The target is a CoA-binding protein from a Calditrichota bacterium: MVIMKKVNENIDFVLREYRTIAVVGLSPNPDRASNSVAKKMQRKGYKVIPVNPGQDEILGEKCYPSLLDIPEKVDLVNVFRPAEVTEPIAEQAVQIGAKGLWLQLGIINDKAAQIALAGGLDVVMDRCWSIEFNFLKEEEPKLQ

The starting design is a 64-residue helical minibinder: EDEEDEDEEDIFEFAEDIVQMIKDALKQNFKNEEDIKKRRKEYKEDFAKRSGNPRFRRFFLKLL

Predicted complex (target, then binder):
Amino acid sequence: MVIMKKVNENIDFVLREYRTIAVVGLSPNPDRASNSVAKKMQRKGYKVIPVNPGQDEILGEKCYPSLLDIPEKVDLVNVFRPAEVTEPIAEQAVQIGAKGLWLQLGIINDKAAQIALAGGLDVVMDRCWSIEFNFLKEEEPKLQ
Amino acid sequence: EDEEDEDEEDIFEFAEDIVQMIKDALKQNFKNEEDIKKRRKEYKEDFAKRSGNPRFRRFFLKLL
């Protein structure tokens, strides 16, 4: 899994396999992209853990002020924050043992990507999870 | 593989969602008009190329 990782190399694998997603910068406002993308994750059967310091609950899930406060396993850290603040978020994703880091469309920080890659994570950058999910061509049962 | 087209409304909705996400990303994450123009062109070309559906591609290119 971690042998030959490059940015945006394993998008389909990330979509299929990383089912518990911490969404950093998830807004409670349904007009915001972070809200609509996270809602789609839920509708498709993914576990969403909101991370937003100013909120107690978003989309029916308990909201945590930081990644470090999450008391359960996280597969994917999905980020809707300005590129300038993503380096510490990447460090935290490594620290909590996440398997992937996803910087949403328009969020580009090569240093944050390098931090996550050095920590063994799959990295997706400058892509929208919802868009990439729609391009995913097949759904495979895990218990086949 | 799934090469089948959805009905026409699903294709239009998908293209409109992508366009809206691109517009939001450009507005929120880029500071100057040169960067915005460059990124819009890159996103337009990338998403048009990635679709295996010619109806999506034609509709999407009209919107963006």
């Amino acid at each position: 899994m971690v042998i030959m990782k490059k940015v945006n190399e394993n998008i389909d694998f990330v979509l299929r396999e990383y089912r518990t997603i911490a969404v950093v910068g998830l807004s409670p406002n349904p007009d915001r992209a972070s809200n609509s993308v996270a809602k789609k994750m839920q509708r498709k059967g993914y576990k969403v853990i909101p991370v937003n310091p100013g909120q107690d609950e978003i989309l029916g899930e308990k909201c945590y002020p930081s990644l470090l406060d999450i008391p359960e396993k996280v597969d994917l850290v999905n980020v809707f924050r300005p590129a300038e603040v993503t380096e510490p978020i990447a460090e935290q994703a490594v620290q909590i043992g996440a398997k992937g880091l996803w910087l949403q469309l328009g969020i580009i920080n090569d240093k944050a990507a390098q931090i996550a890659l050095a920590g063994g994570l799959d990295v997706v950058m400058d892509r929208c999870w919802s868009i990439e999910f729609n391009f995913l061509k097949e759904e495979e049962p895990k218990l086949q | 593989e799934d090469e089948e087209d959805e009905d026409e409304e699903d294709i239009f909705e998908f293209a409109e969602d992508i366009v809206q996400m691109i517009k939001d990303a450009l507005k929120q994450n880029f500071k100057n008009e040169e960067d915005i123009k460059k990124r819009r062109k890159e996103y337009k070309e990338d998403f048009a190329k990635r679709s295996g559906n010619p109806r999506f591609r034609r509709f999407f290119l009209k919107l963006l």

The site on the target combines nonpolar helical residues (A33, V37, I131, F135) with loops bearing L105, G106 and C128. Its polar residues include R32, K40, D126, R127, S130, E132 and N134. All structures and binding effects here are computed, not observed. Mutations are in the binder, and each candidate is compared with the parent, the best design so far.

## Candidate 1: A25E

A25, in helix 1, rests against target L105. A25E leaves the binder's predicted hold looser than the parent's. No reliable pose emerges, but a long, charged side chain probably suits this leucine contact poorly.

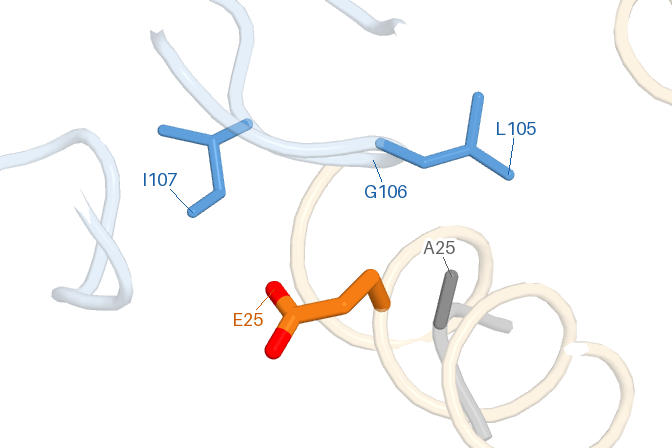
A25E by target L105, G106 and I107, with the old side chain gray, the new one orange and target residues blue. Here and below, any dashes link polar atoms that lie close in one sampled model; the text goes by what most predictions agree on, which may be fewer bonds.

## Candidate 2: F30L

F30, in a binder loop, lies against target G106. Taken on its own, F30L appears to strongly disfavor modelled binding. The complex cannot be placed with confidence. Glycine leaves backbone exposed, which a flat ring may cover better than leucine does.

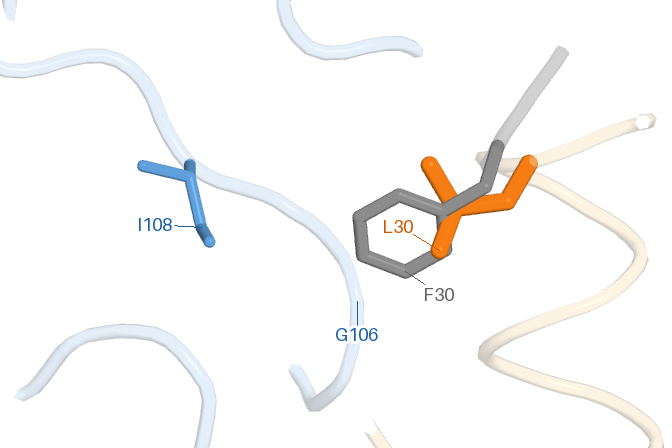
F30L beside target G106 and I108.

## Candidate 3: F30L/R50G

F30 covers target G106, while R50, in helix 2, forms a salt bridge with target E132 and touches F135, near the like-charged R127. Under F30L/R50G, predicted affinity drops sharply. The pose is uncertain, and since F30L is already costly alone, the effect of R50G is unknown.

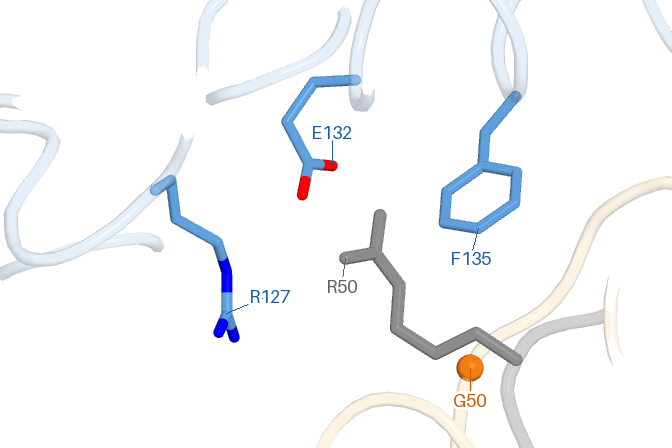
R50G beside target R127, E132 and F135.

## Candidate 4: M21I/F47Y

M21, in helix 1, contacts target A33, V37, C128 and I131; F47, in helix 2, contacts target I131 and F135. M21I/F47Y tightens the computed hold and becomes the parent. I21 gives up only target A33, and Y47 adds target L105. A stiffer aliphatic side chain or a longer aromatic one may fit this nonpolar patch better, but neither is tested alone.

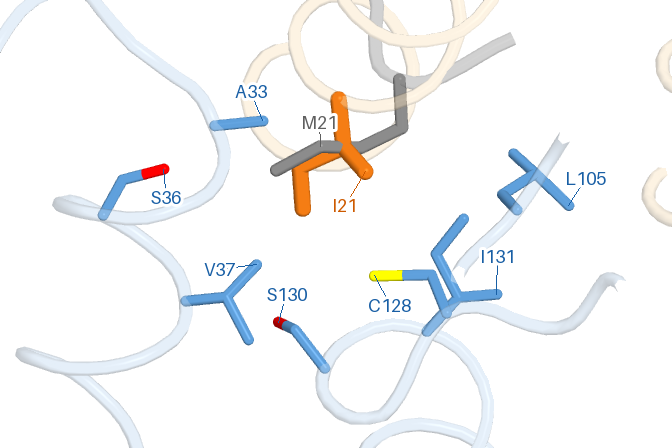
M21I among target A33, V37, C128 and I131.

## Candidate 5: N29S/Y43I

N29, in helix 1, hydrogen-bonds to the backbone of target L105 and touches G106. Y43, in helix 2, lies against target L105 and D126 and hydrogen-bonds to D126 and the G106 backbone. Together, the mutations appear to strongly disfavor predicted binding. No dependable pose results. Serine is probably too short, and isoleucine lacks the hydroxyl, to keep these bonds.

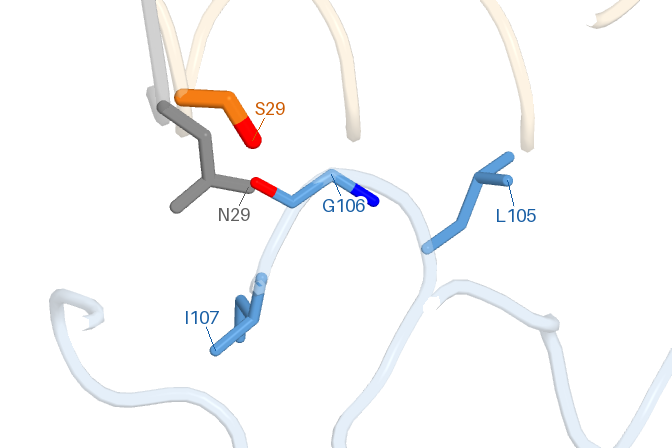
N29S beside target L105, G106 and I107.

## Candidate 6: D2H

D2, at the start of helix 1, has no lasting contact with the target. Under D2H, predicted affinity goes up, and the mutation is carried forward. H2 makes no lasting contact either, so the interface does not explain the gain.

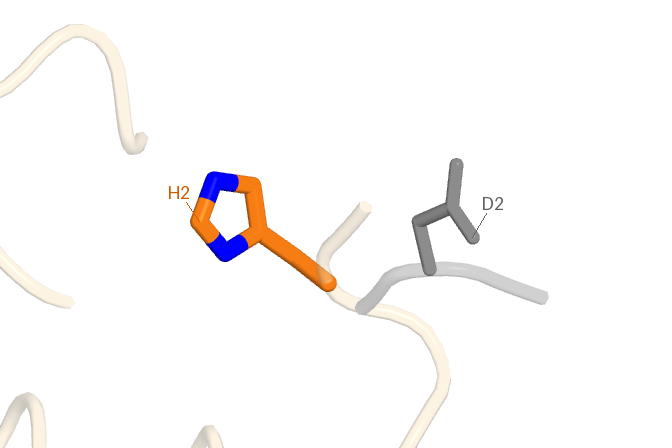
D2H, with the old binder laid onto the new pose and no target residue close enough to draw.

## Candidate 7: D17E/D24E

Neither of these helix 1 aspartates steadily engages the target. D17E/D24E leaves the modelled hold tighter, and both are kept. E17 forms a salt bridge with target K40 and hydrogen-bonds to S130 and N134. E24 lies against target R32 and A33, pairing with the arginine's charge and hydrogen-bonding to the alanine's backbone. Binder I18 loses target F135. One extra methylene apparently brings each carboxylate within reach of its partners.

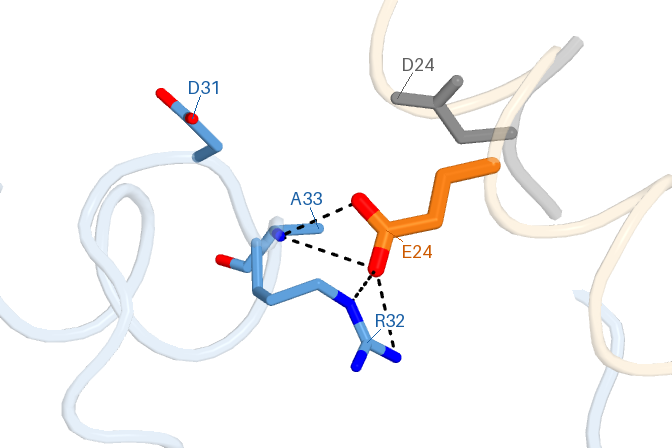
D24E beside target D31, R32 and A33.

## Candidate 8: I18D/E24M

I18, in helix 1, touches target I131, and E24 bonds to target R32 and A33. As a pair, I18D/E24M appears to weigh heavily against computed binding. D18 still meets target I131 and hydrogen-bonds to N134, while M24 merely rests on target A33. E17 loses target K40 and S130, and Y43 its bond to target G106. The lost polar links and a charge beside a nonpolar residue may both contribute.

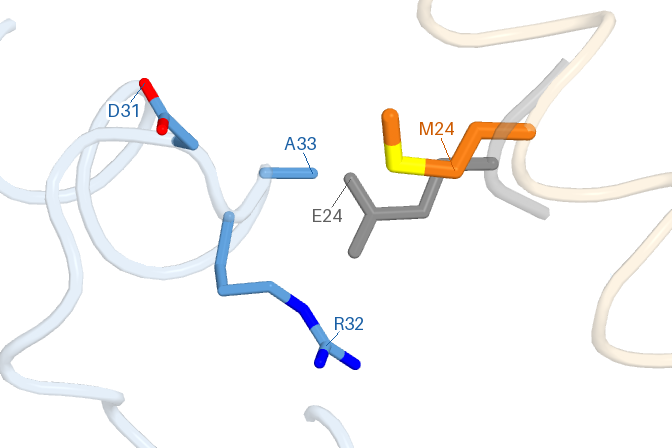
E24M beside target D31, R32 and A33.

## Candidate 9: Y47P

In this parent, Y47 sits against target I131 and F135. Under Y47P, expected affinity falls steeply. There is no trustworthy pose. Proline removes the aromatic ring and, lacking a backbone NH, probably distorts helix 2.

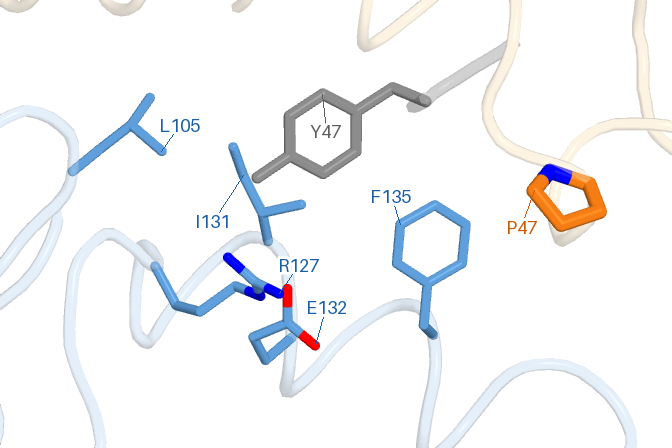
Y47P, laid onto the earlier design's pose, near target L105, I131 and F135.

## Candidate 10: I22V

I22, in helix 1, only grazes target L105. I22V makes the predicted hold tighter and joins the parent. The smaller V22 grazes the same residue, so the contacts offer no explanation.

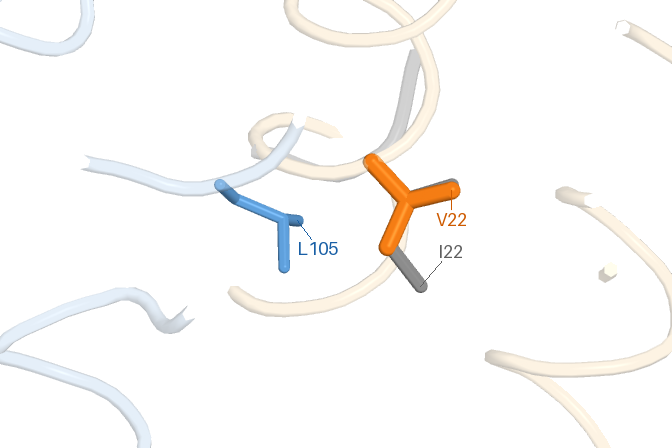
I22V beside target L105.

## Candidate 11: F14Y/F30Q

F14, in helix 1, contacts target I131, N134 and F135, and F30 covers target G106. Taken together, the mutations appear to greatly disfavor modelled binding. Y14 loses target I131, and Q30 hardly reaches target G106. This fits a preference for a ring at position 30, though the added hydroxyl at 14 may also cost something.

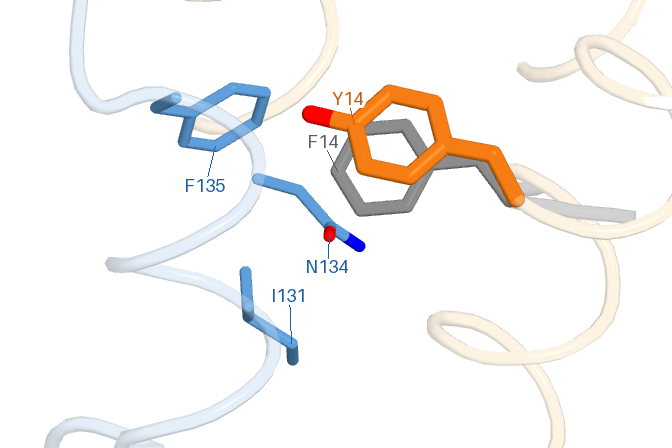
F14Y beside target I131, N134 and F135.

## Candidate 12: I18A

I18 leans on target I131. Under I18A, predicted affinity holds about steady, and the parent stays. A18 keeps that contact. Elsewhere, F14 loses target I131 and F135, and E17 loses target K40, but R50 pairs with target D12, and binder N53 reaches target F135 and the N134 backbone. These shifts may roughly cancel.

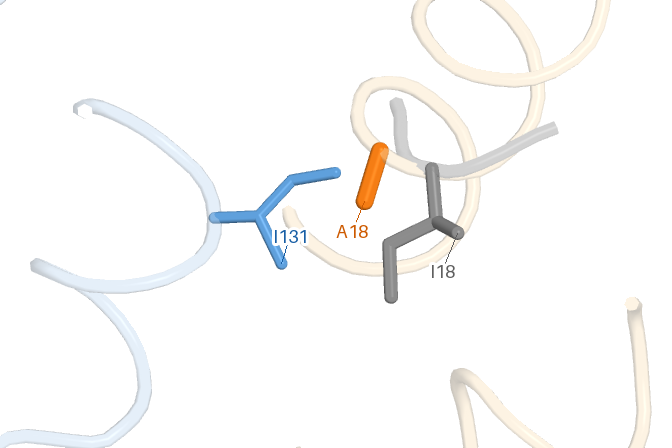
I18A beside target I131.

## Candidate 13: Y43N/R50W

Y43 hydrogen-bonds to target G106 and D126, and R50 pairs with target E132. Y43N/R50W leaves the computed hold far looser. The pose is unresolved. Asparagine probably cannot span the gap that tyrosine fills, and tryptophan cannot form the salt bridge.

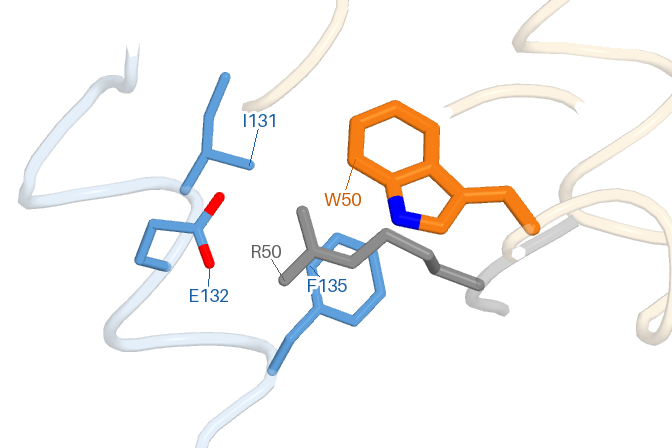
R50W beside target I131, E132 and F135.

## Candidate 14: I18F/E24M

I18 meets target I131, while E24 bonds to target R32 and A33. In combination, I18F/E24M appears to strongly disfavor predicted binding. Both new side chains keep those neighbors, but M24 makes neither polar bond, and F14 loses target I131 and F135. The missing carboxylate is a plausible cause, as is crowding of F14 by F18, one turn away.

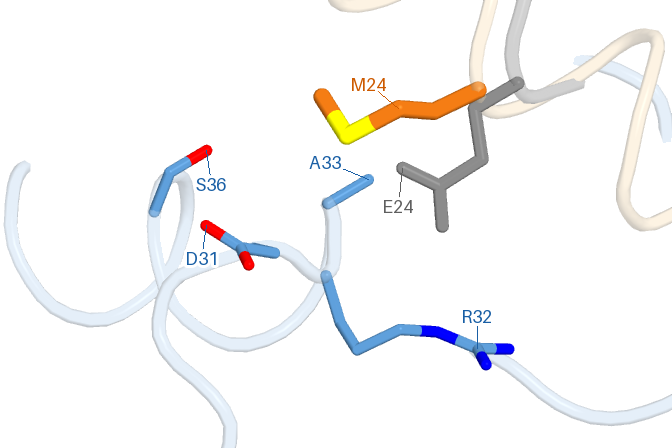
E24M near target D31, R32, A33 and S36.

## Candidate 15: F30L/R39M

F30 lies on target G106, and R39, in helix 2, forms a salt bridge with target D126. Under F30L/R39M, modelled affinity goes far down. L30 only brushes target G106, and M39 only brushes target I108 and D126. Losing the ring may be enough to account for this, so the value of the salt bridge is unclear.

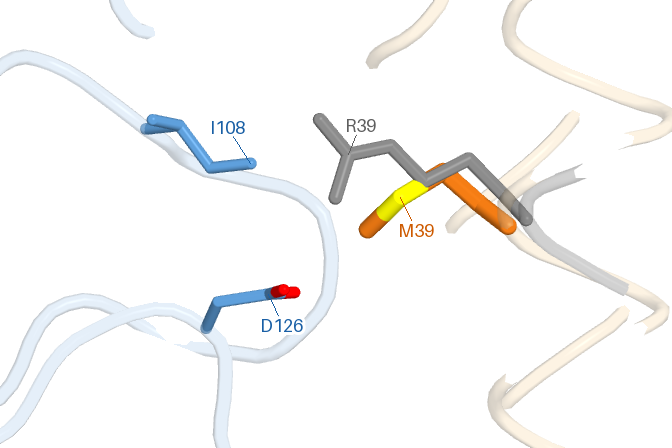
R39M beside target I108 and D126.

## Candidate 16: V22L/N29M

V22 grazes target L105, whose backbone N29 hydrogen-bonds to. V22L/N29M loosens the predicted hold greatly. M29 touches target L105 and G106 without that bond, and L22 meets target I131. Binder I18 and F56 gain target F135, but F14 loses target I131, E17 its bond to target S130, and E24 its salt bridge with target R32. The added nonpolar contact seems a poor trade for these interactions.

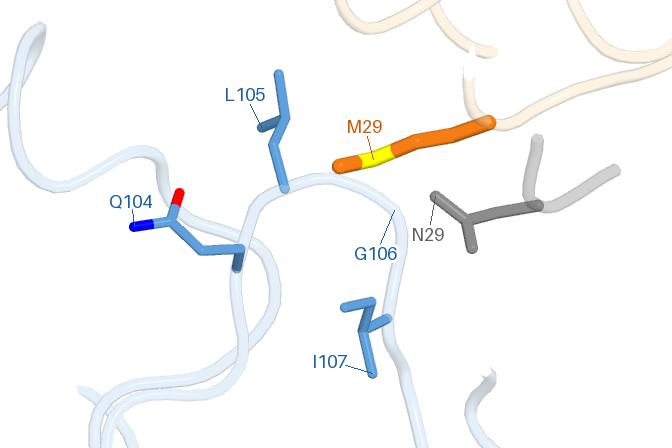
N29M beside target Q104, L105, G106 and I107.

## Candidate 17: A48I/F60L

A48, in helix 2, and F60, in helix 3, make no persistent contact with the target. Taken together, A48I/F60L appears to favor computed binding, and both are kept. Neither new residue engages the target steadily. Packing within the binder might improve, but the contacts give no reason.

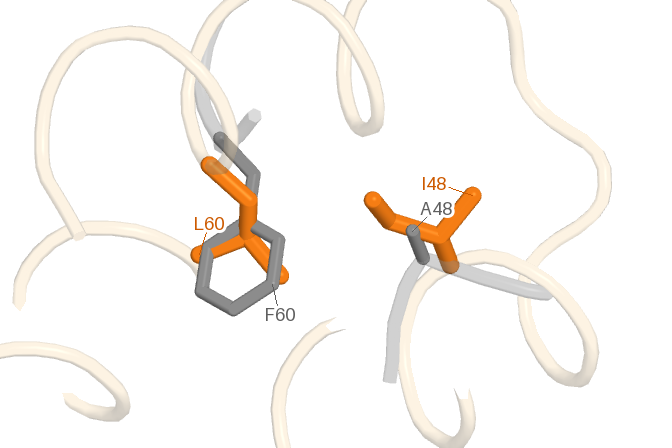
A48I and F60L, with no target residue close enough to draw.

## The resulting design

Candidate 17 is the best overall. It carries D2H/D17E/M21I/I22V/D24E/F47Y/A48I/F60L, has a confidently modelled interface, and is predicted to bind far better than the start.

Its sequence: EHEEDEDEEDIFEFAEEIVQIVKEALKQNFKNEEDIKKRRKEYKEDYIKRSGNPRFRRFLLKLL

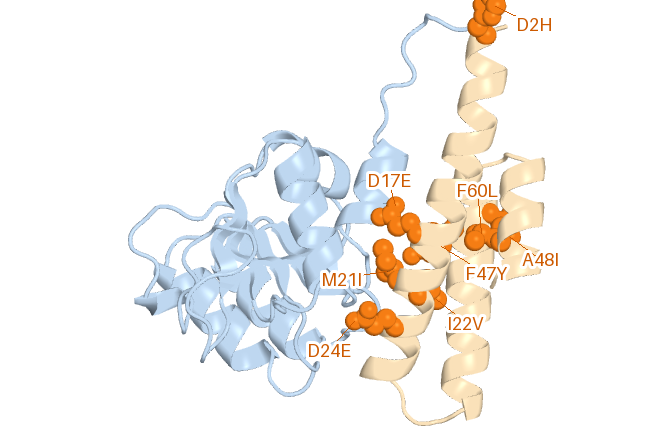
The final complex, with the target pale blue, the binder pale orange and side chains that differ from the start as orange spheres.

## What the target wants

The predictions favor nonpolar cover over target C128, I131 and F135, supplied by aromatic residues at binder positions 14 and 47 and aliphatic ones at 18 and 21. Position 18 tolerates alanine. At the target's L105–G106 loop, they favor small side chains at binder 22 and 25, phenylalanine at 30, and hydrogen bonds from N29 and Y43 to the loop's backbone.

Around these patches, the models prefer charged side chains long enough to reach a partner: E17 for target K40, E24 for target R32, and R50 for target E132. Evidence for these, and for positions 14, 21, 29 and 43, comes only from paired mutations. Changes away from the interface can also improve predicted binding.

The predictions argue against an acid at 25, proline at 47 and loss of the ring at 30. They also disfavor combinations that shorten the hydrogen-bonding side chains or replace them with nonpolar ones.